# Reading a nanobody interface on a BolA family regulator

The binder covers a stretch of β-sheet, along with neighbouring loops and helices, on a bacterial BolA family transcriptional regulator. This surface mixes nonpolar side chains, charged groups and exposed backbone.

Target sequence: MMEPAAVQALIQAKIPDSLAIVADEAGDKEHFSADVISPSFEGLSRIQQHQLVYKALDGLVGGAIHALALRTWTPSRWASRA

Starting nanobody (VHH): QVQLVESGGGLVQAGGSLRLSCAASGATFSSLIMTWFRQAPGKEREFVAAVNQDGISTTYLPSVKGRFTISRDNAKNTVYLQMSSLKPEDTAVYYCGGLKPNYYSLRDVKEYWGQGTQVTVSS

Predicted starting complex, target first:
Amino acid sequence: MMEPAAVQALIQAKIPDSLAIVADEAGDKEHFSADVISPSFEGLSRIQQHQLVYKALDGLVGGAIHALALRTWTPSRWASRA
Amino acid sequence: QVQLVESGGGLVQAGGSLRLSCAASGATFSSLIMTWFRQAPGKEREFVAAVNQDGISTTYLPSVKGRFTISRDNAKNTVYLQMSSLKPEDTAVYYCGGLKPNYYSLRDVKEYWGQGTQVTVSS
């Protein structure tokens, strides 16, 4: 089981140009939600952005990170969020 | 309770350098993700850079990567933006930001902002 801060650090290690903000909203240290911001998402569809994150975390989601619900952001979309 | 105060702005010629500082008070600085945003007249606020709580993980607006460096000194409760190779299009008010994560709800992440410091790059 992982703490949300450790999941944040792991995502950022695997996607070095990213910022990750992580929560364990279920309180079970198994099901995490994350906002992931990366310039590498520019020009990608939402599906492609999610695939990039899951691929970068290959072998970790379903293992150390039991489940991960994503919201992905380009820096420009993040800057203009309400 | 967090207050952020930027300094280091000013007028600089194109190609020059400037270091912005942002001092935090009243808070758990080491728990904040620190950010810089900028806003030019008539434009939307633009993300510039962020650094994680540990000072290692960083991300940048693509147009500033390689020219700007964000860093933090948790002992001094201060975040920096080292700006080099400045261009007239970098002219903006630069805002220091802080994000306090909530590890139980993404909806409850708190944001703190400074008052801004003007950077003007002349050609």

Numbering runs sequentially along each chain, without an antibody scheme. Every structure and outcome here is a computed prediction, with no laboratory measurement behind it. Each mutant is built on the current lead, initially the starting nanobody, and compared with it. Edited residues always belong to the binder.

## The sheet face and its borders

Thr59, in CDR2, rests against target Asp17 and Ser18. Leu106, in CDR3, lies across target Ile21, Val22, Ala23, Ser33 and Ala34, and its backbone hydrogen-bonds to target Glu25. Can Thr59Asp/Leu106Asp be regarded as beneficial for predicted binding?

Result: No, it is strongly detrimental, and no reliable pose emerges. One carboxylate would face target Asp17 and the other a largely nonpolar patch, so either could be responsible.

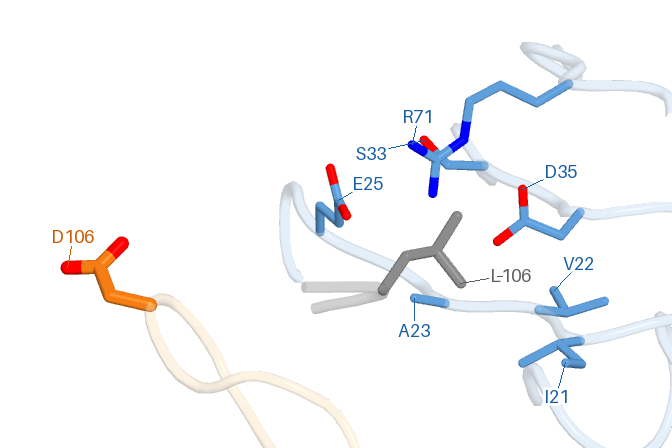
Leu106Asp, overlaid on the earlier pose near target Ile21, Ala23 and Ser33, with the old side chain gray, the new one orange and target residues blue. The close-ups each come from a single predicted structure, whose polar contacts are dashed; the text follows the consensus of the predictions, so the two can differ.

Tyr104, also in CDR3, only grazes target Ala23, Asp24 and Glu25, while Leu106 covers the sheet. Is Tyr104Asn/Leu106Ile predicted to be affinity-enhancing, affinity-reducing or neutral?

Result: Neutral, and the lead stands. Asn104 remains peripheral, and Ile106 keeps leucine's contacts while also reaching target Asp35. An aliphatic side chain of the same size apparently fits.

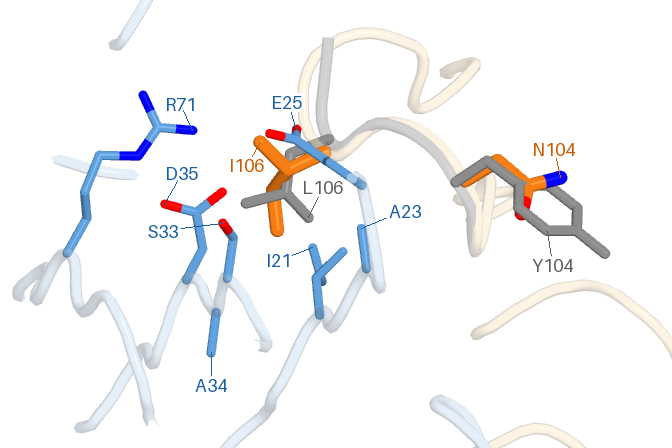
Tyr104Asn/Leu106Ile beside target Ile21, Ala23, Glu25 and Asp35.

Ser57, in CDR2, brushes target Gln12, and Tyr104 sits loosely beside target Asp24. Should Ser57Ala/Tyr104Arg be considered a gain-of-binding mutant?

Result: Yes, it gains predicted binding and becomes the current lead. Ala57 settles against target Gln12, and Arg104 hydrogen-bonds to the backbone of target Asp24. A positive charge plausibly suits this acidic loop, though the two edits cannot be credited separately.

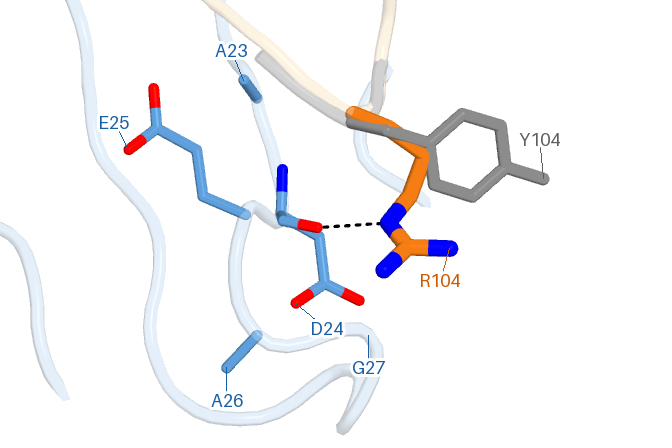
Tyr104Arg beside target Asp24, Glu25 and Gly27.

Leu106 still spans the patch around target Ile21 and Ala23. Can Leu106Phe be expected to help engage the target?

Result: No, it is predicted to be very harmful, leaving no dependable pose. The ring is nonpolar, but probably too bulky for this site.

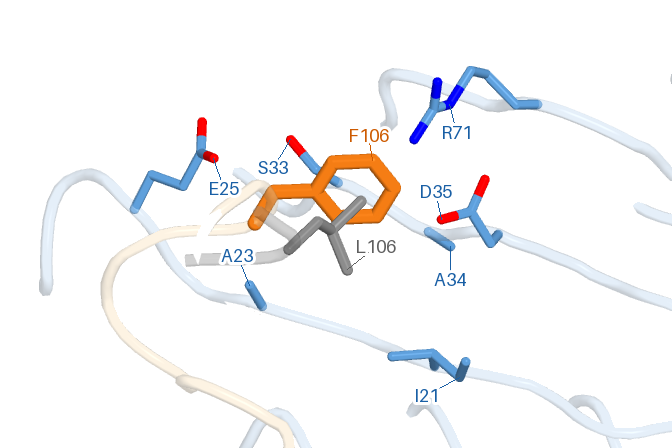
Leu106Phe near target Ile21, Ala23 and Ser33.

Asn52, in CDR2, lightly touches target Gln12, and Ser105, in CDR3, skims target Ala23 and Glu25. How should we classify the predicted affinity of Asn52Phe/Ser105Gly?

Result: Sharply reduced, with no trustworthy placement. Phenylalanine may crowd the interface, or glycine may loosen the loop beside Leu106.

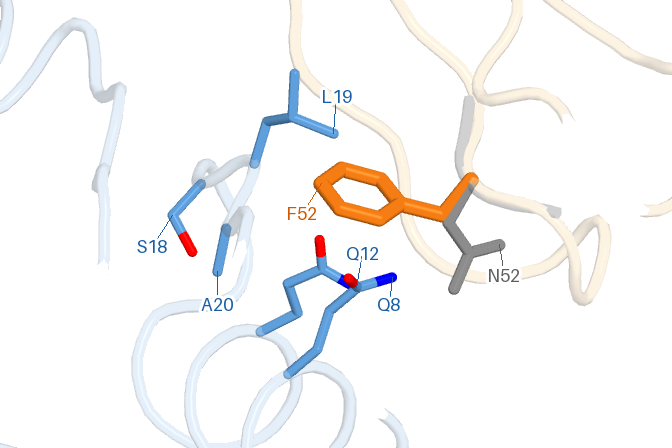
Asn52Phe, overlaid on the earlier pose near target Gln8, Gln12 and Leu19.

Leu99, in CDR3, makes glancing contact with target Ile21 and Trp78, while Leu106 lies on the sheet. Should Leu99Phe/Leu106Tyr count as a predicted gain?

Result: No, it loses heavily, and its pose is uncertain. Two new rings around target Ile21 may be more than the space allows.

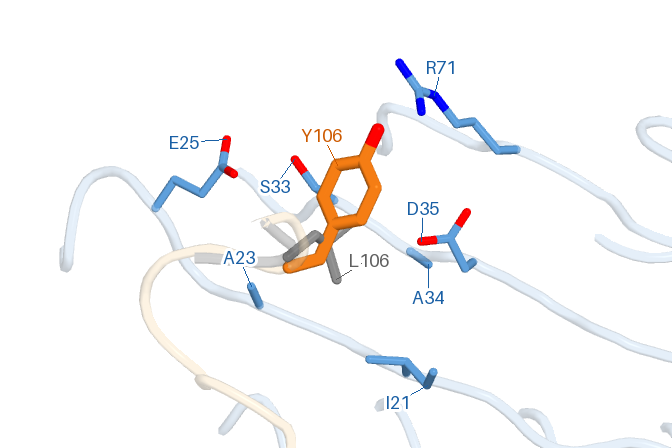
Leu106Tyr near target Ile21, Ala23 and Ser33.

Ile33, in CDR1, leans on target Leu19, and Asn52 lies at the fringe of target Gln12. Can Ile33Pro/Asn52Ser be regarded as beneficial?

Result: No, the prediction is far worse and gives no settled pose. Proline could disrupt both the backbone and a nonpolar contact, but this pair alone cannot assign blame.

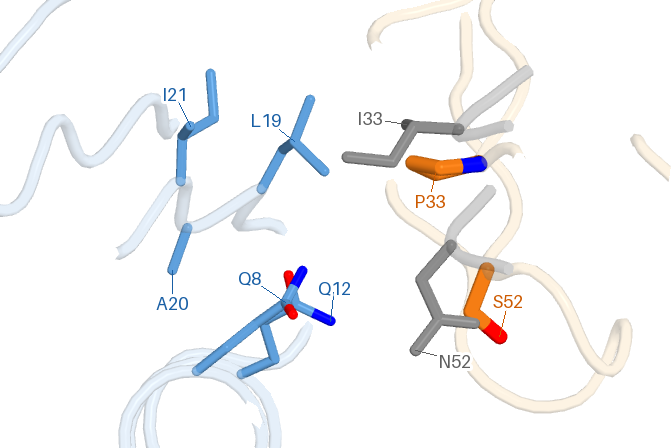
Ile33Pro/Asn52Ser near target Gln12, Leu19 and Ile21.

## CDR3 along the target strand

Arg104 bonds to the backbone of target Asp24, and Leu106 covers the neighbouring strands. Is Arg104Lys/Leu106Phe expected to enhance affinity, reduce it or leave it alone?

Result: It reduces predicted affinity greatly. Lys104 loses the hydrogen bond. Phe106 keeps target Ile21 and the bond to Glu25, but trades target Val22, Ala23, Ser33 and Ala34 for Asp35 and Arg71. Phenylalanine already fares badly alone, so lysine's share is unknown.

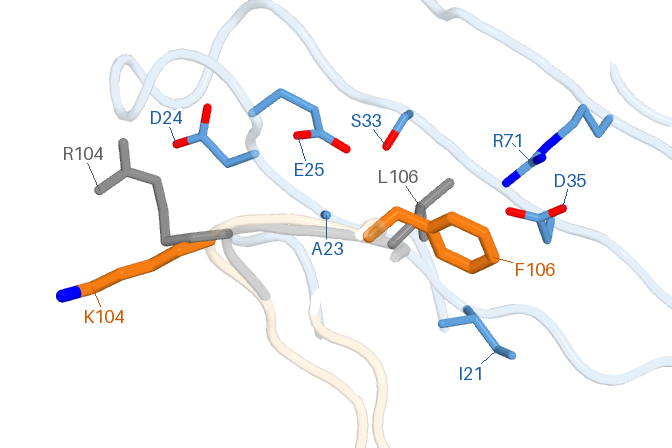
Arg104Lys/Leu106Phe near target Ile21, Asp24, Asp35 and Arg71.

Leu106 meets mostly nonpolar partners, including target Ile21 and Ala23. Should Leu106Glu be considered a gain in modelled binding?

Result: No, it is a large loss, without a credible pose. Burying a carboxylate there, near target Glu25 and Asp35, is probably costly.

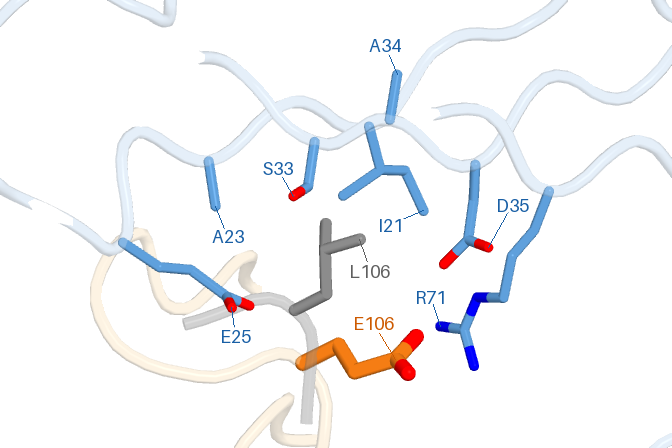
Leu106Glu, overlaid on the earlier pose near target Ile21, Glu25 and Asp35.

Asn102 has only fleeting contact with target Val22 and Ala23. Can Asn102Phe be expected to improve engagement?

Result: No, it is severely detrimental in the prediction, and the binder cannot be placed with confidence. So little original contact does not explain the loss.

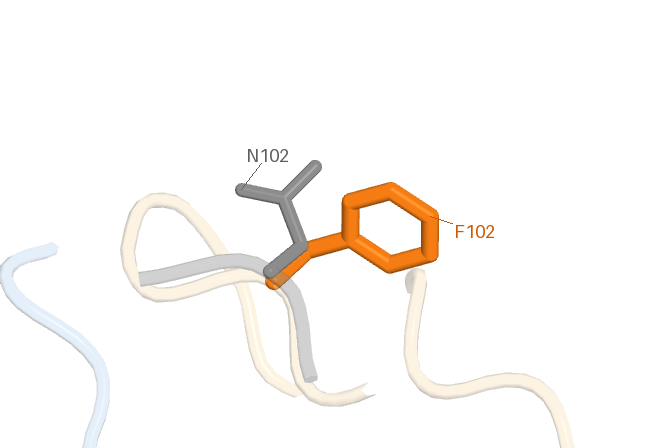
Asn102Phe, with no target residue close enough to draw.

Take the same Asn102, at the margin of target Val22 and Ala23. How does Asn102Leu classify in predicted affinity?

Result: Strongly affinity-reducing, again without a reliable pose. Since both nonpolar replacements fare badly, asparagine may help shape CDR3.

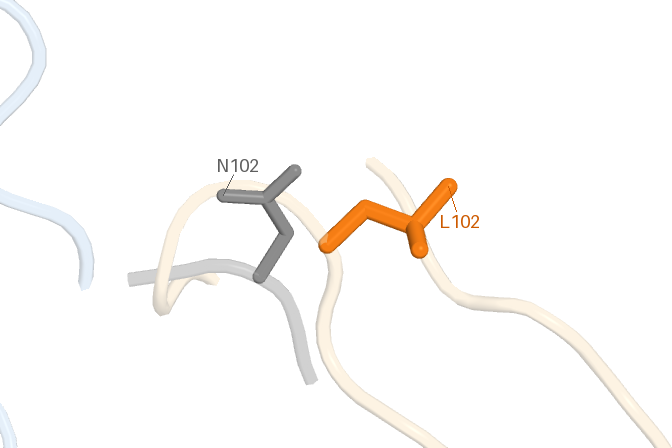
Asn102Leu, overlaid on the earlier pose, with no target residue close enough to draw.

In the current lead, Val109 only brushes target Ile21. Should Val109Asn be considered a gain-of-binding mutant?

Result: Yes, predicted binding improves, and it becomes the lead. Asn109 is just as peripheral, but binder Leu99 now presses on target Ile21. Framework Arg45 hydrogen-bonds to the backbone of target Ala79, despite approaching the like charge of target Arg81. The benefit seems indirect, perhaps a change in seating.

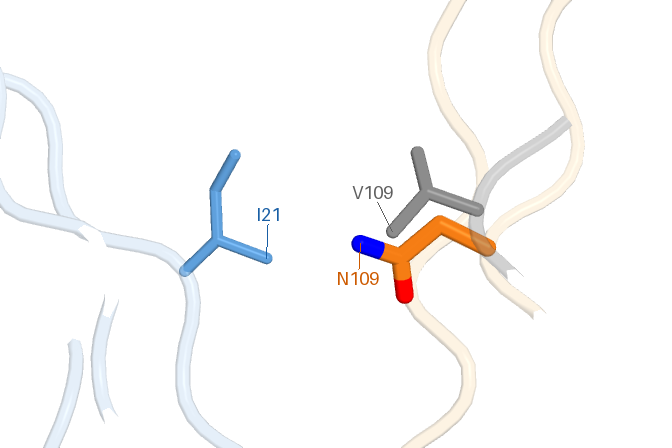
Val109Asn beside target Ile21.

## Around the rim of the sheet

Neither Ser31 in CDR1 nor Ile56 in CDR2 touches the target consistently. Can Ser31Asp/Ile56Ser be regarded as beneficial?

Result: Yes, it is predicted to help, and both edits are carried forward. Neither new residue makes steady contact, but binder Ile33 and Pro101 now rest on target Ile21. The loops may have shifted, though the contacts do not show why.

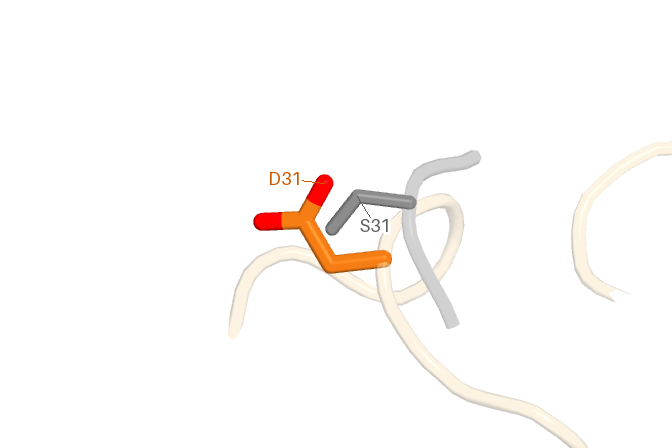
Ser31Asp, with no target residue close enough to draw.

Pro101, in CDR3, now sits against target Ile21. Is Pro101Val predicted to be enhancing, reducing or neutral?

Result: Neutral, so proline stays. Valine keeps that contact, while binder Gln53 loses its hydrogen bond to target Gln8. Either small nonpolar residue seems to serve.

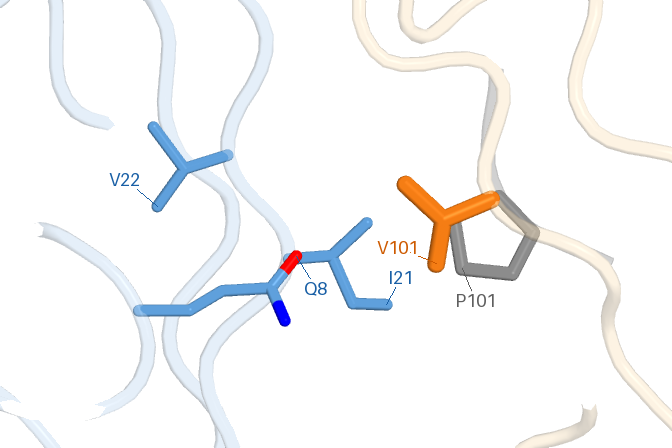
Pro101Val near target Gln8, Ile21 and Val22.

Leu106 retains its patch around target Ile21 and its backbone bond to Glu25. Should Leu106Tyr be considered a predicted gain?

Result: No, it loses a great deal. Tyr106 touches target Glu25, Ser33 and Arg71, giving up the hydrogen bond and most of the nonpolar patch. Binder Thr59 gains contact with target Asp17, and binder Lys65 forms a salt bridge to it, but these do not compensate. Like phenylalanine, tyrosine seems too large.

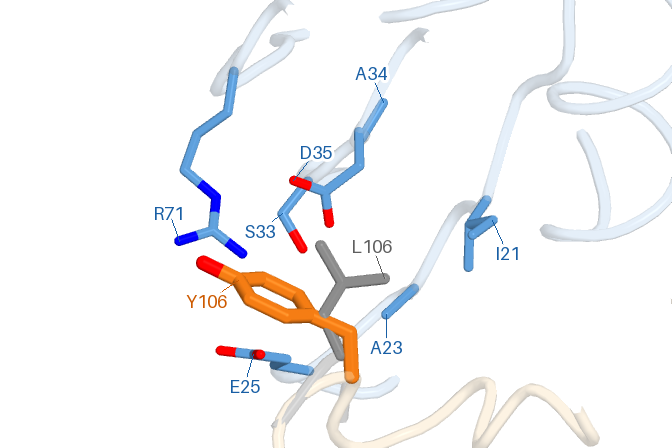
Leu106Tyr near target Glu25, Ser33 and Arg71.

Asn52 lightly touches target Gln12 and Leu19. Can Asn52Ser be regarded as beneficial for engagement?

Result: Yes, the prediction improves, and it takes the lead. Ser52 only skims target Gln8, Gln12 and Leu19. However, binder Thr59 now packs against and hydrogen-bonds to target Asp17, as the backbone of binder Tyr60 also bonds to it. Binder Ile33 and Pro101 release target Ile21. A smaller side chain may let CDR2 settle closer. This also casts suspicion on proline in Ile33Pro/Asn52Ser, although that mutant had a different background.

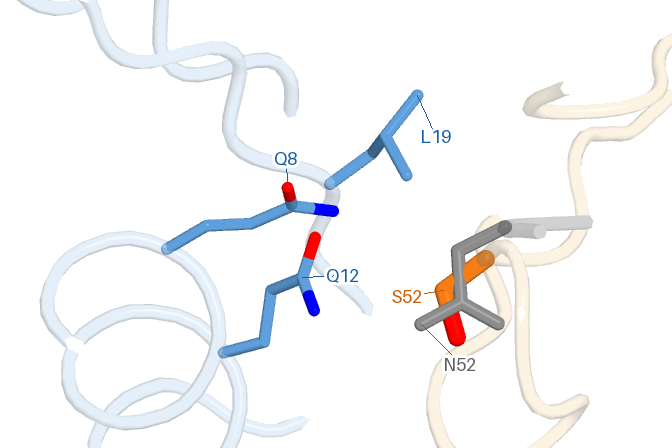
Asn52Ser near target Gln8, Gln12 and Leu19.

## The whole interface

The best design overall carries Ser31Asp/Asn52Ser/Ile56Ser/Ser57Ala/Tyr104Arg/Val109Asn. Its predicted binding is far better than the starting nanobody's, and its interface is modelled with confidence.

Its sequence: QVQLVESGGGLVQAGGSLRLSCAASGATFSDLIMTWFRQAPGKEREFVAAVSQDGSATTYLPSVKGRFTISRDNAKNTVYLQMSSLKPEDTAVYYCGGLKPNYRSLRDNKEYWGQGTQVTVSS

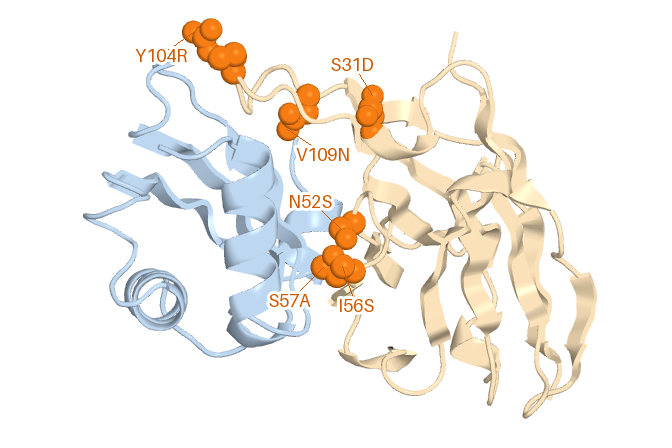
The whole final complex, with the target pale blue, the binder pale orange and side chains that differ from the start as orange spheres.

The predictions favor a medium aliphatic residue, leucine or isoleucine, at binder position 106, over target Ile21 and Ala23. Around it, binder Leu99 and Ile33 cover target Ile21 and Leu19, while binder Tyr103 and Arg104 hydrogen-bond to the backbone of target Asp24.

Along CDR2, they favor small residues at 52 and 57, with polar partners for target Asp17: binder Thr59, the Tyr60 backbone and Lys65. Binder Phe37 and Phe47 cover target Ala79, Pro75 and Trp78, and binder Glu111 pairs with target Arg81, though these positions go untested. At the margins, the predictions prefer asparagine at 109 and the pairing of Asp31 with Ser56.

They disfavor aromatic or acidic side chains at 106, bulky nonpolar replacements for Asn102 and, less certainly, proline at 33.